Scientist: The target is a LysR-type helix-turn-helix protein from Halomonas, and the site is a mostly helical surface with polar and hydrophobic patches. The binder is a nanobody, numbered sequentially.

Target: MRAEQVQAFIDVTEHGSFAAAARHTGLKRSTLSAAVNALEDSLGVALFERSGNSLTLTAVGDSVLPDCYRLLTSVSRIKKHCHQHLQGVESQLELPAMTPCPKCFGAR

Starting nanobody: QVQLQESGGGLVQAGGSLRLSCAASGNISSINIMGWYRQAPGKEREFVAGIGYGYTEYADSVKGRFTISRDNAKNTVYLQMNSLKPEDTAVYYCAALSFRENYDYWGQGTQVTVSS

In silico complex, binder last:
């Protein structure tokens, strides 16, 4: 199971179809379909109903949504934390970005 | 880009209730989670509640008292705050999170003051 597979499941769920998710994400429909299929294979369950005219979640698909959101939120937090660390290192340059408090700079 | 506008803050006595609203506009289809954070004077901003598709999450300090909900037709998220306590006094910020972007969107905040 890979994070990009869970992301594809969430994208398709939120946009209501593989076609709509592909338009929104800029990914090919086939890429999203392959990611969802790989996720279902690794979990051993179907997450979407395979019959009918419209896309619907299976009962299992609906029940795992909270954990999928928690997973992707954690992935996002890790990426943001690392991005902030790199910004902190880069901001150690001698040039001040902003001095909003003259007292902090002082009469020096 | 996404713009968030909070409303519904104010002054209320302990044990009272308020309902906050957050209207989202712009490129909102990119947003995976909307939620509420709060910041009291001299404290760090803390998570309060979040809502996604079929998903809600609450900070332990507000579970059972606060309820987050969404009106998709109005692109608006609500925070119903019941049994308010003085320690709930803070500026409440609406936030929107995209899993594919490296940044979050924030509203300007709305003041909630709970008097004893």
């Amino acid at each position: 199971m890979r994070a990009e597979q869970v992301q594809a499941f969430i994208d398709v769920t939120e946009h209501g179809s593989f076609a709509a998710a592909a338009r929104h994400t800029g990914l090919k429909r086939s890429t999203l379909s392959a990611a969802v299929n790989a996720l279902e294979d690794s979990l051993g369950v179907a997450l979407f109903e395979r019959s009918g005219n419209s896309l619907t979640l299976t009962a299992v698909g609906d029940s795992v949504l909270p954990d999928c959101y928690r997973l992707l939120t954690s992935v996002s937090r890790i990426k943001k934390h690392c991005h902030q660390h790199l910004q902190g290192v880069e901001s150690q340059l001698e040039l001040p970005a902003m001095t909003p408090c003259p007292k902090c700079f002082g009469a020096r | 880009q996404v713009q968030l506008q909070e409303s519904g803050g104010g002054l209320v006595q302990a044990g009272g209730s308020l309902r906050l609203s957050c209207a989202a506009s712009g490129n909102i289809s990119s947003i995976n989670i909307m939620g509420w954070y709060r910041q009291a004077p001299g404290k760090e901003r803390e998570f309060v509640a979040g809502i996604g598709y079929g998903y809600t999450e609450y900070a332990d300090s507000v579970k059972g008292r606060f309820t987050i909900s969404r009106d998709n037709a109005k692109n608006t998220v609500y925070l119903q705050m019941n049994s308010l306590k003085p320690e709930d006094t803070a500026v409440y910020y609406c936030a929107a999170l995209s899993f594919r972007e490296n940044y979050d969107y924030w509203g300007q905040g709305t003041q909630v003051t709970v008097s004893s």

Colleague: All structures and binding effects here come from prediction, not from laboratory measurement.

Scientist: Does the binder mutant S29K/Y55W/E57D/F99E bind more tightly or more loosely than the starting parent?

Colleague: Far more loosely, by prediction, with no reliable pose. In the parent, Ser29 hydrogen-bonds to target His24, Tyr55 rests on Pro66 and Tyr69, Glu57 pairs with Arg70, and Phe99 fills a largely hydrophobic patch. No single mutation can be blamed.

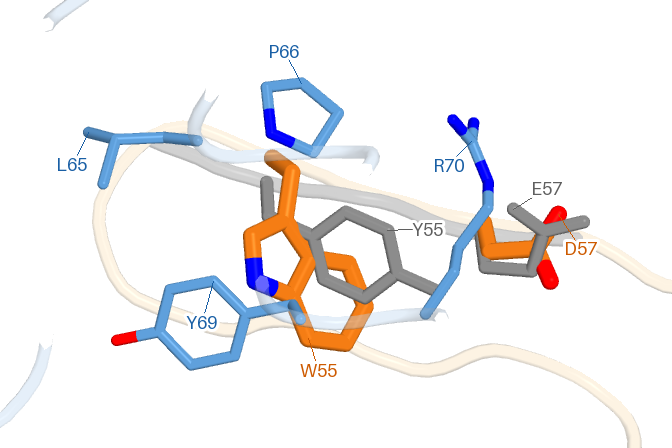
Y55W and E57D overlaid on the parent's pose near target Pro66, Tyr69 and Arg70, with old side chains gray, new ones orange and target residues blue. Each close-up shows one of several predicted models, with close polar atoms joined by dashes; some don't hold up in repeat predictions, and the text doesn't count them.

Scientist: How does S29K/Y55L fare?

Colleague: Much worse in the model, which cannot place it. Lysine in CDR1 may disrupt the bonds to target His24, or leucine in CDR2 may cover Pro66 and Tyr69 poorly.

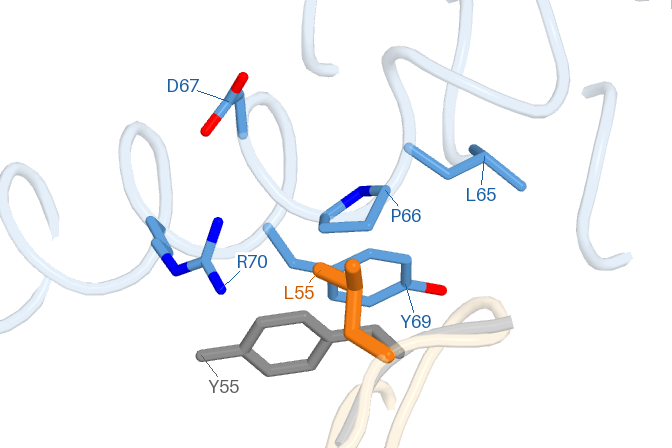
Y55L overlaid on the parent's pose near target Pro66 and Tyr69.

Scientist: Would E57R/R100D mature affinity?

Colleague: No, predicted affinity erodes sharply, leaving no dependable pose. Binder Glu57 and Arg100 form salt bridges with target Arg70 and Asp11, so each reversal probably brings like charges together.

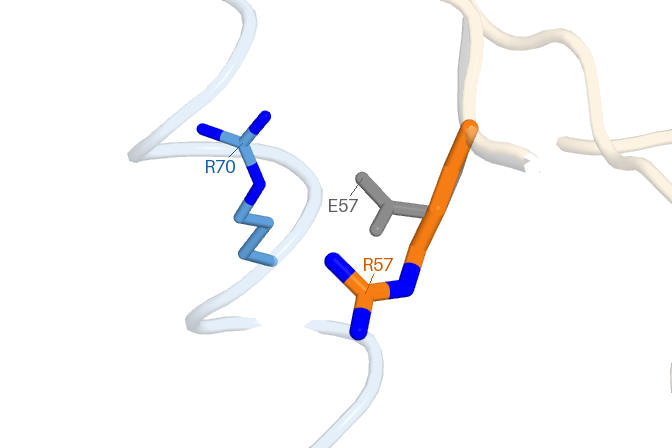
E57R overlaid on the parent's pose near target Arg70.

Scientist: Does F99S weaken the interaction?

Colleague: Yes, severely in the prediction, and the pose becomes uncertain. Phe99 in CDR3 lies against target Gln7, Tyr69, Leu72 and Thr73, a surface that small, polar serine presumably cannot cover.

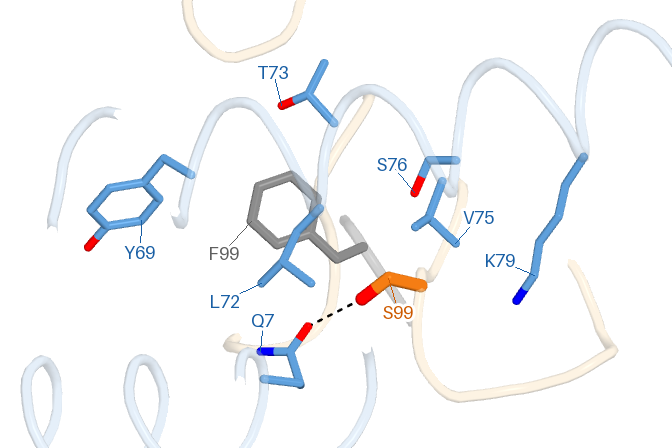
F99S near target Gln7, Tyr69, Leu72 and Thr73.

Scientist: Tell me whether N32I/I33T/Y53R/R100P affects binding.

Colleague: It seems to: modelled binding collapses, without a clear pose. This puts at risk Asn32's hydrogen bond to target Glu14, the packing of Ile33 and Tyr53 against target Tyr69, and Arg100's salt bridge.

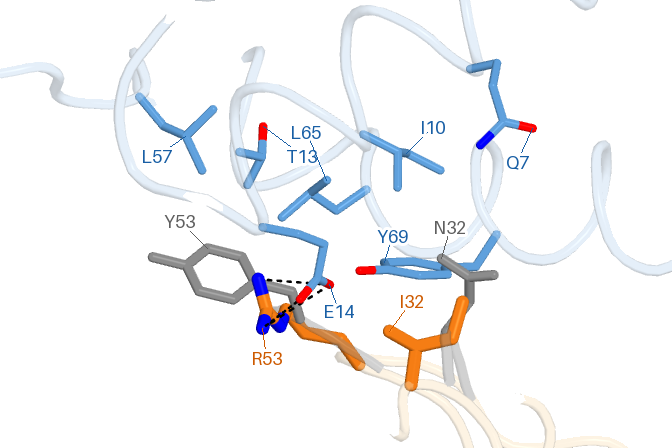
Y53R and N32I near target Thr13, Glu14 and Tyr69.

Scientist: Is F99I tighter or looser?

Colleague: Much looser, as computed, with no settled pose. Since serine also falls short, hydrophobicity alone seems insufficient; the patch around target Tyr69 and Leu72 probably needs a broad, flat ring.

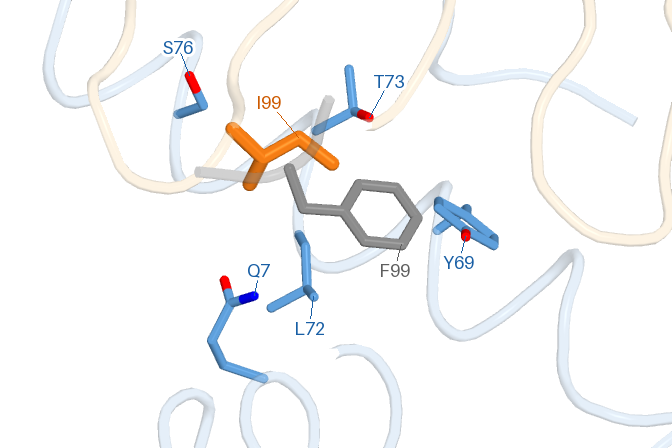
F99I near target Tyr69, Leu72 and Thr73.

Scientist: How does R100Y compare?

Colleague: It is predicted to fare far worse, with no credible placement. Arg100 in CDR3 lies along target Gln7 and Thr25 and pairs with Asp11. Tyrosine offers bulk but lacks the charge, which likely matters.

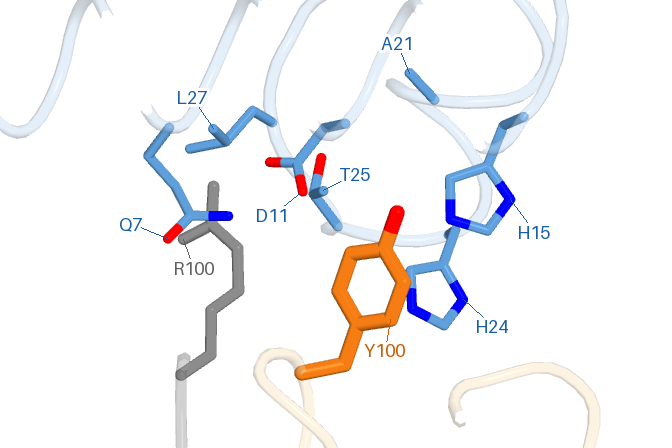
R100Y overlaid on the parent's pose near target Gln7, Asp11 and Thr25.

Scientist: Is G52D affinity-maturing?

Colleague: No, expected affinity drops steeply and the pose is unresolved. Gly52 in CDR2 only grazes target Tyr69, and aspartate may bury an unpartnered charge beside that ring.

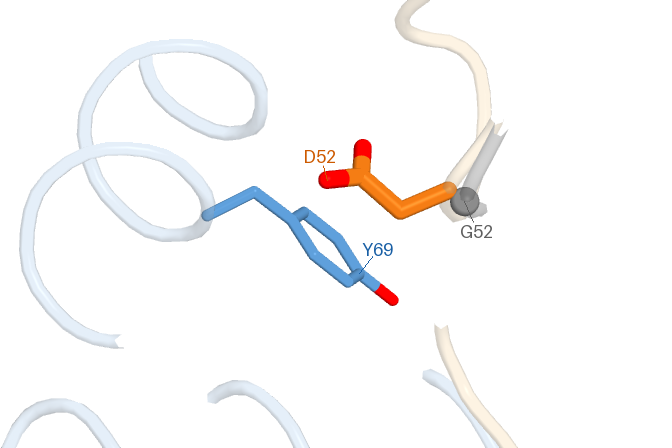
G52D overlaid on the parent's pose near target Tyr69.

Scientist: Does N32I alone weaken the interaction?

Colleague: Yes, greatly, according to the model, which finds no trustworthy pose. Asn32 in CDR1 hydrogen-bonds to target Glu14, and isoleucine's side chain cannot, a plausible cause.

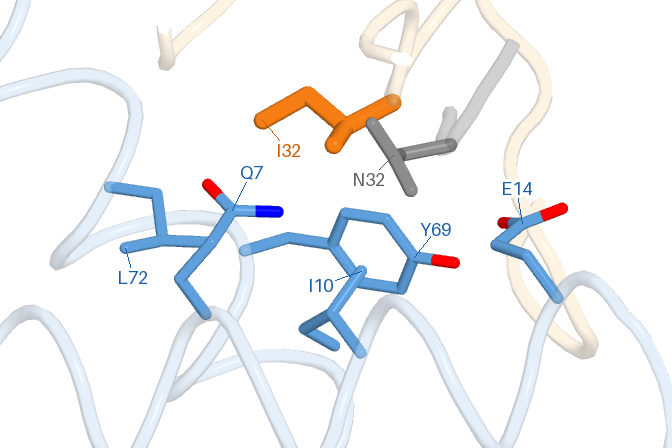
N32I near target Ile10, Glu14 and Tyr69.

Scientist: Does S29N/N32F/Y53L/D104P affect binding?

Colleague: Apparently: predicted binding weakens drastically, with no firm placement. Asn32's polar group and Tyr53's ring disappear, as does the acid of Asp104 that pairs with target Lys80. Ser29's bonds may suffer too, and these effects are inseparable.

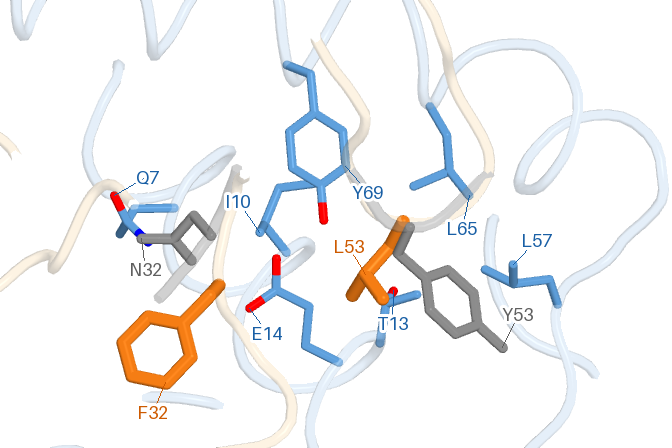
Y53L and N32F overlaid on the parent's pose near target Thr13, Glu14 and Tyr69.

Scientist: Does G54R bind more tightly or more loosely?

Colleague: More tightly, by prediction, and it becomes the parent. Gly54 in CDR2 has no lasting contact, whereas arginine forms a salt bridge with target Asp62 and lies against Leu65 as the pose shifts. Its charged tip and long stem seem to suit that pair.

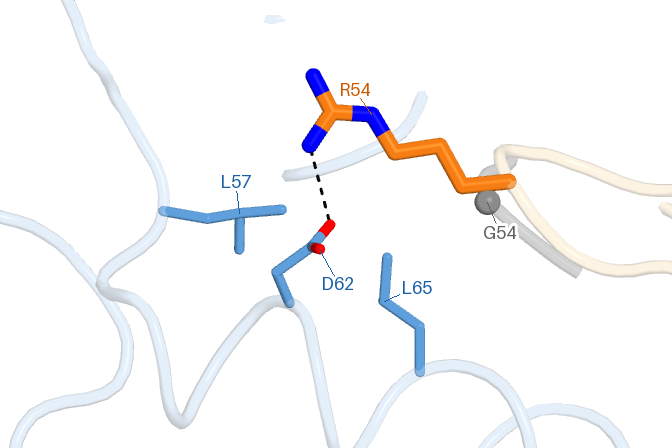
G54R near target Leu57, Asp62 and Leu65.

Scientist: How does I33L/Y58F/N102V/Y103H fare against this parent?

Colleague: Far worse in the model. The pose moves, and Leu33 keeps target Tyr69 but loses Met98. Val102 and His103 lose touch with target His83 and Lys80, and binder Ser98's backbone bond to Lys80 breaks. Position 58 stays out of contact. Loosening of CDR3 may contribute.

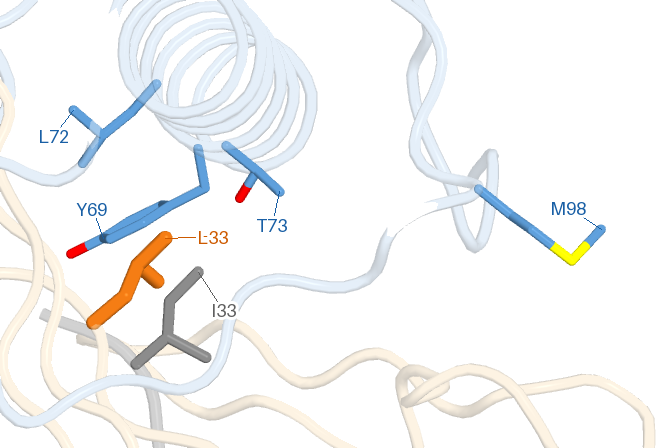
I33L near target Tyr69 and Met98.

Scientist: Would G52F/N102D mature affinity?

Colleague: Yes, predicted affinity improves, and both mutations are carried forward. Phe52 presses on target Tyr69, which glycine only brushed, while Asp102 retains contact with His83. Binder Tyr55 leaves Tyr69 for Leu65 and hydrogen bonds with Asp62, and Tyr53 loses its backbone bond to Tyr69. Filling that space with a ring plausibly helps, though neither mutation is isolated.

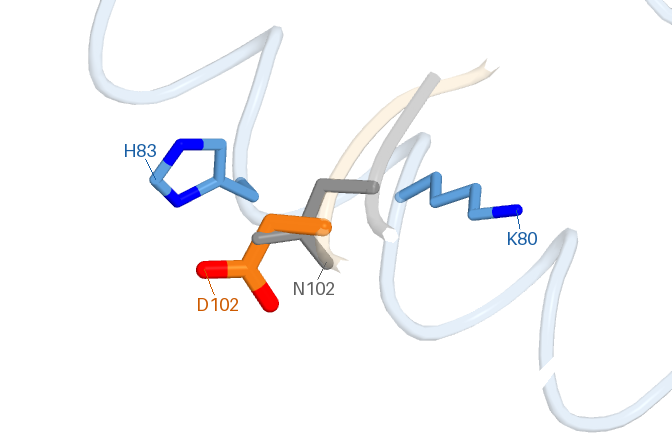
N102D near target Lys80 and His83.

Scientist: Does S29Y/F52L weaken the interaction?

Colleague: Yes, the modelled interaction weakens. Tyr29 rests on target His24, and Leu52 reaches Ile10 and Cys68 besides Tyr69. But the pose shifts: binder Asn32 trades Glu14 for Asp11, and Tyr53 leaves Tyr69. The new contacts apparently fail to offset that rearrangement.

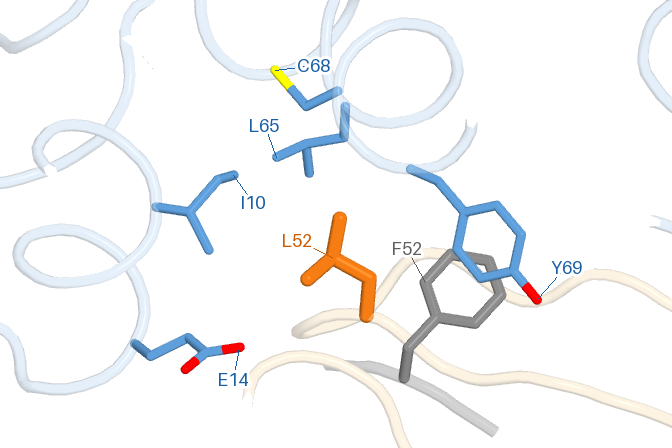
F52L near target Ile10, Cys68 and Tyr69.

Scientist: Tell me whether Y55L alone affects binding.

Colleague: It seems to: predicted binding falls sharply. Leucine still touches target Leu65 and Pro66, but the hydrogen bonds to Asp62 go, as does binder Ser98's bond to Lys80. Either the ring or its hydroxyl could be what is missed.

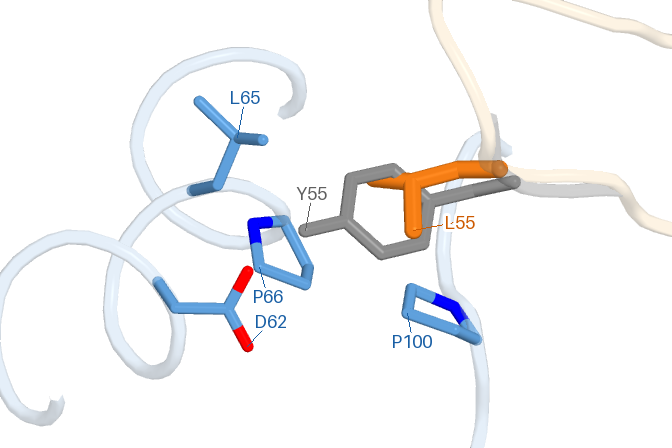
Y55L near target Asp62, Leu65 and Pro66.

Scientist: Is G35T/Y55F/S98A/D104E tighter or looser?

Colleague: Tighter, as computed, giving a new parent. Phe55 keeps target Leu65 and Pro66 without bonding to Asp62, suggesting that leucine's problem is the missing ring. Ala98 and Glu104 give up target Lys80, and Thr35 makes no stable contact. In the shifted pose, binder Asp102 leaves His83 for a salt bridge with Lys79, and Leu97 meets Thr73. No single mutation earns the credit.

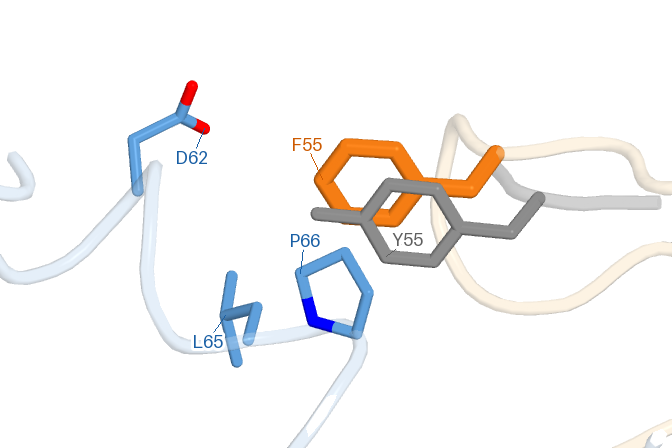
Y55F near target Asp62, Leu65 and Pro66.

Scientist: How does E57D fare?

Colleague: About equally in the prediction, so the parent stays. Glu57 pairs with target Arg70 and touches Phe105, while the shorter aspartate only skims them. That salt bridge may therefore contribute little here.

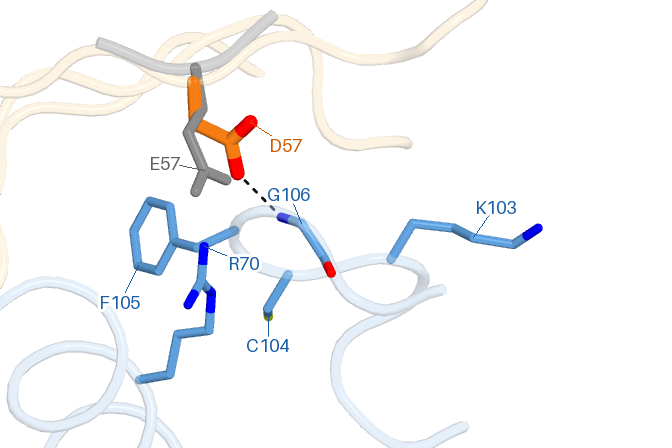
E57D near target Arg70 and Phe105.

Scientist: Would Y53G/F99W be affinity-maturing?

Colleague: No, expected affinity erodes badly. Trp99 keeps phenylalanine's contacts and adds target Ile10, but Gly53 surrenders tyrosine's packing on Thr13, Leu57, Leu65 and Tyr69. The pose shifts, and binder Asn32 loses Glu14. The missing ring is a likely cause, though tryptophan's bulk could contribute.

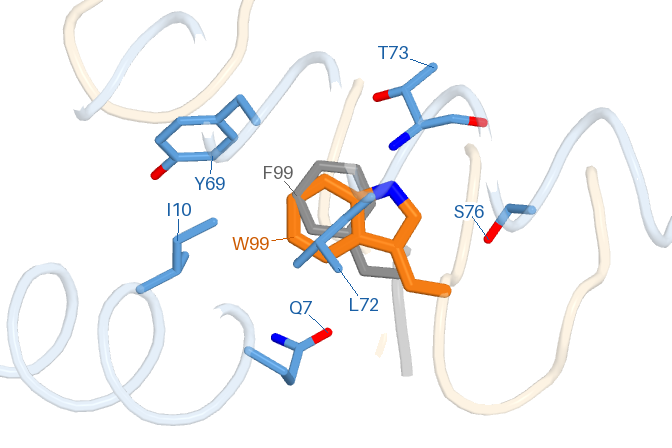
F99W near target Ile10, Tyr69 and Leu72.

Scientist: Which design comes out best overall?

Colleague: The one carrying G35T/G52F/G54R/Y55F/S98A/N102D/D104E. It has a confident modelled interface and is predicted to bind far better than the start.

Final nanobody: QVQLQESGGGLVQAGGSLRLSCAASGNISSINIMTWYRQAPGKEREFVAGIFYRFTEYADSVKGRFTISRDNAKNTVYLQMNSLKPEDTAVYYCAALAFREDYEYWGQGTQVTVSS

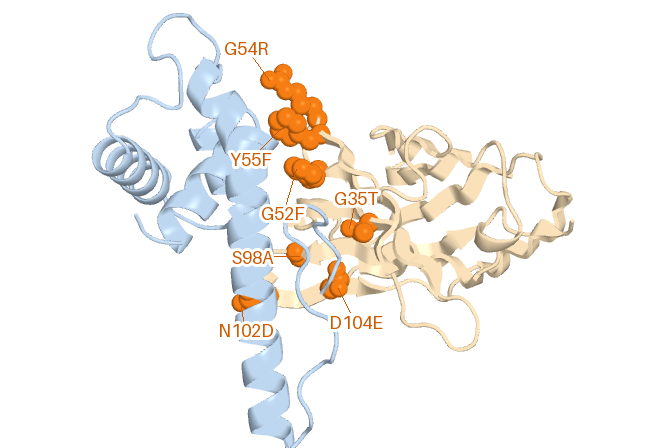
The final complex, with the target pale blue, the binder pale orange and side chains that differ from the start as orange spheres.

Scientist: What does this target want from a binder?

Colleague: The predictions favor aromatic rings on and around target Tyr69. Binder Phe99 covers it along with Leu72 and Thr73, while Phe52, Tyr53 and Ile33 also surround it, and an aromatic residue at 55 covers Leu65 and Pro66. The evidence is most direct at 99 and 55.

Around that core, they favor matched polar partners: binder Asn32 for target Glu14, Arg100 for Asp11, Arg54 for Asp62 and, less certainly, Asp102 for Lys79. Position 57 accepts either acid.

They argue against serine or isoleucine at 99, leucine at 55, aspartate at 52, a hydrophobic residue at 32, and giving up the positive charge at 100.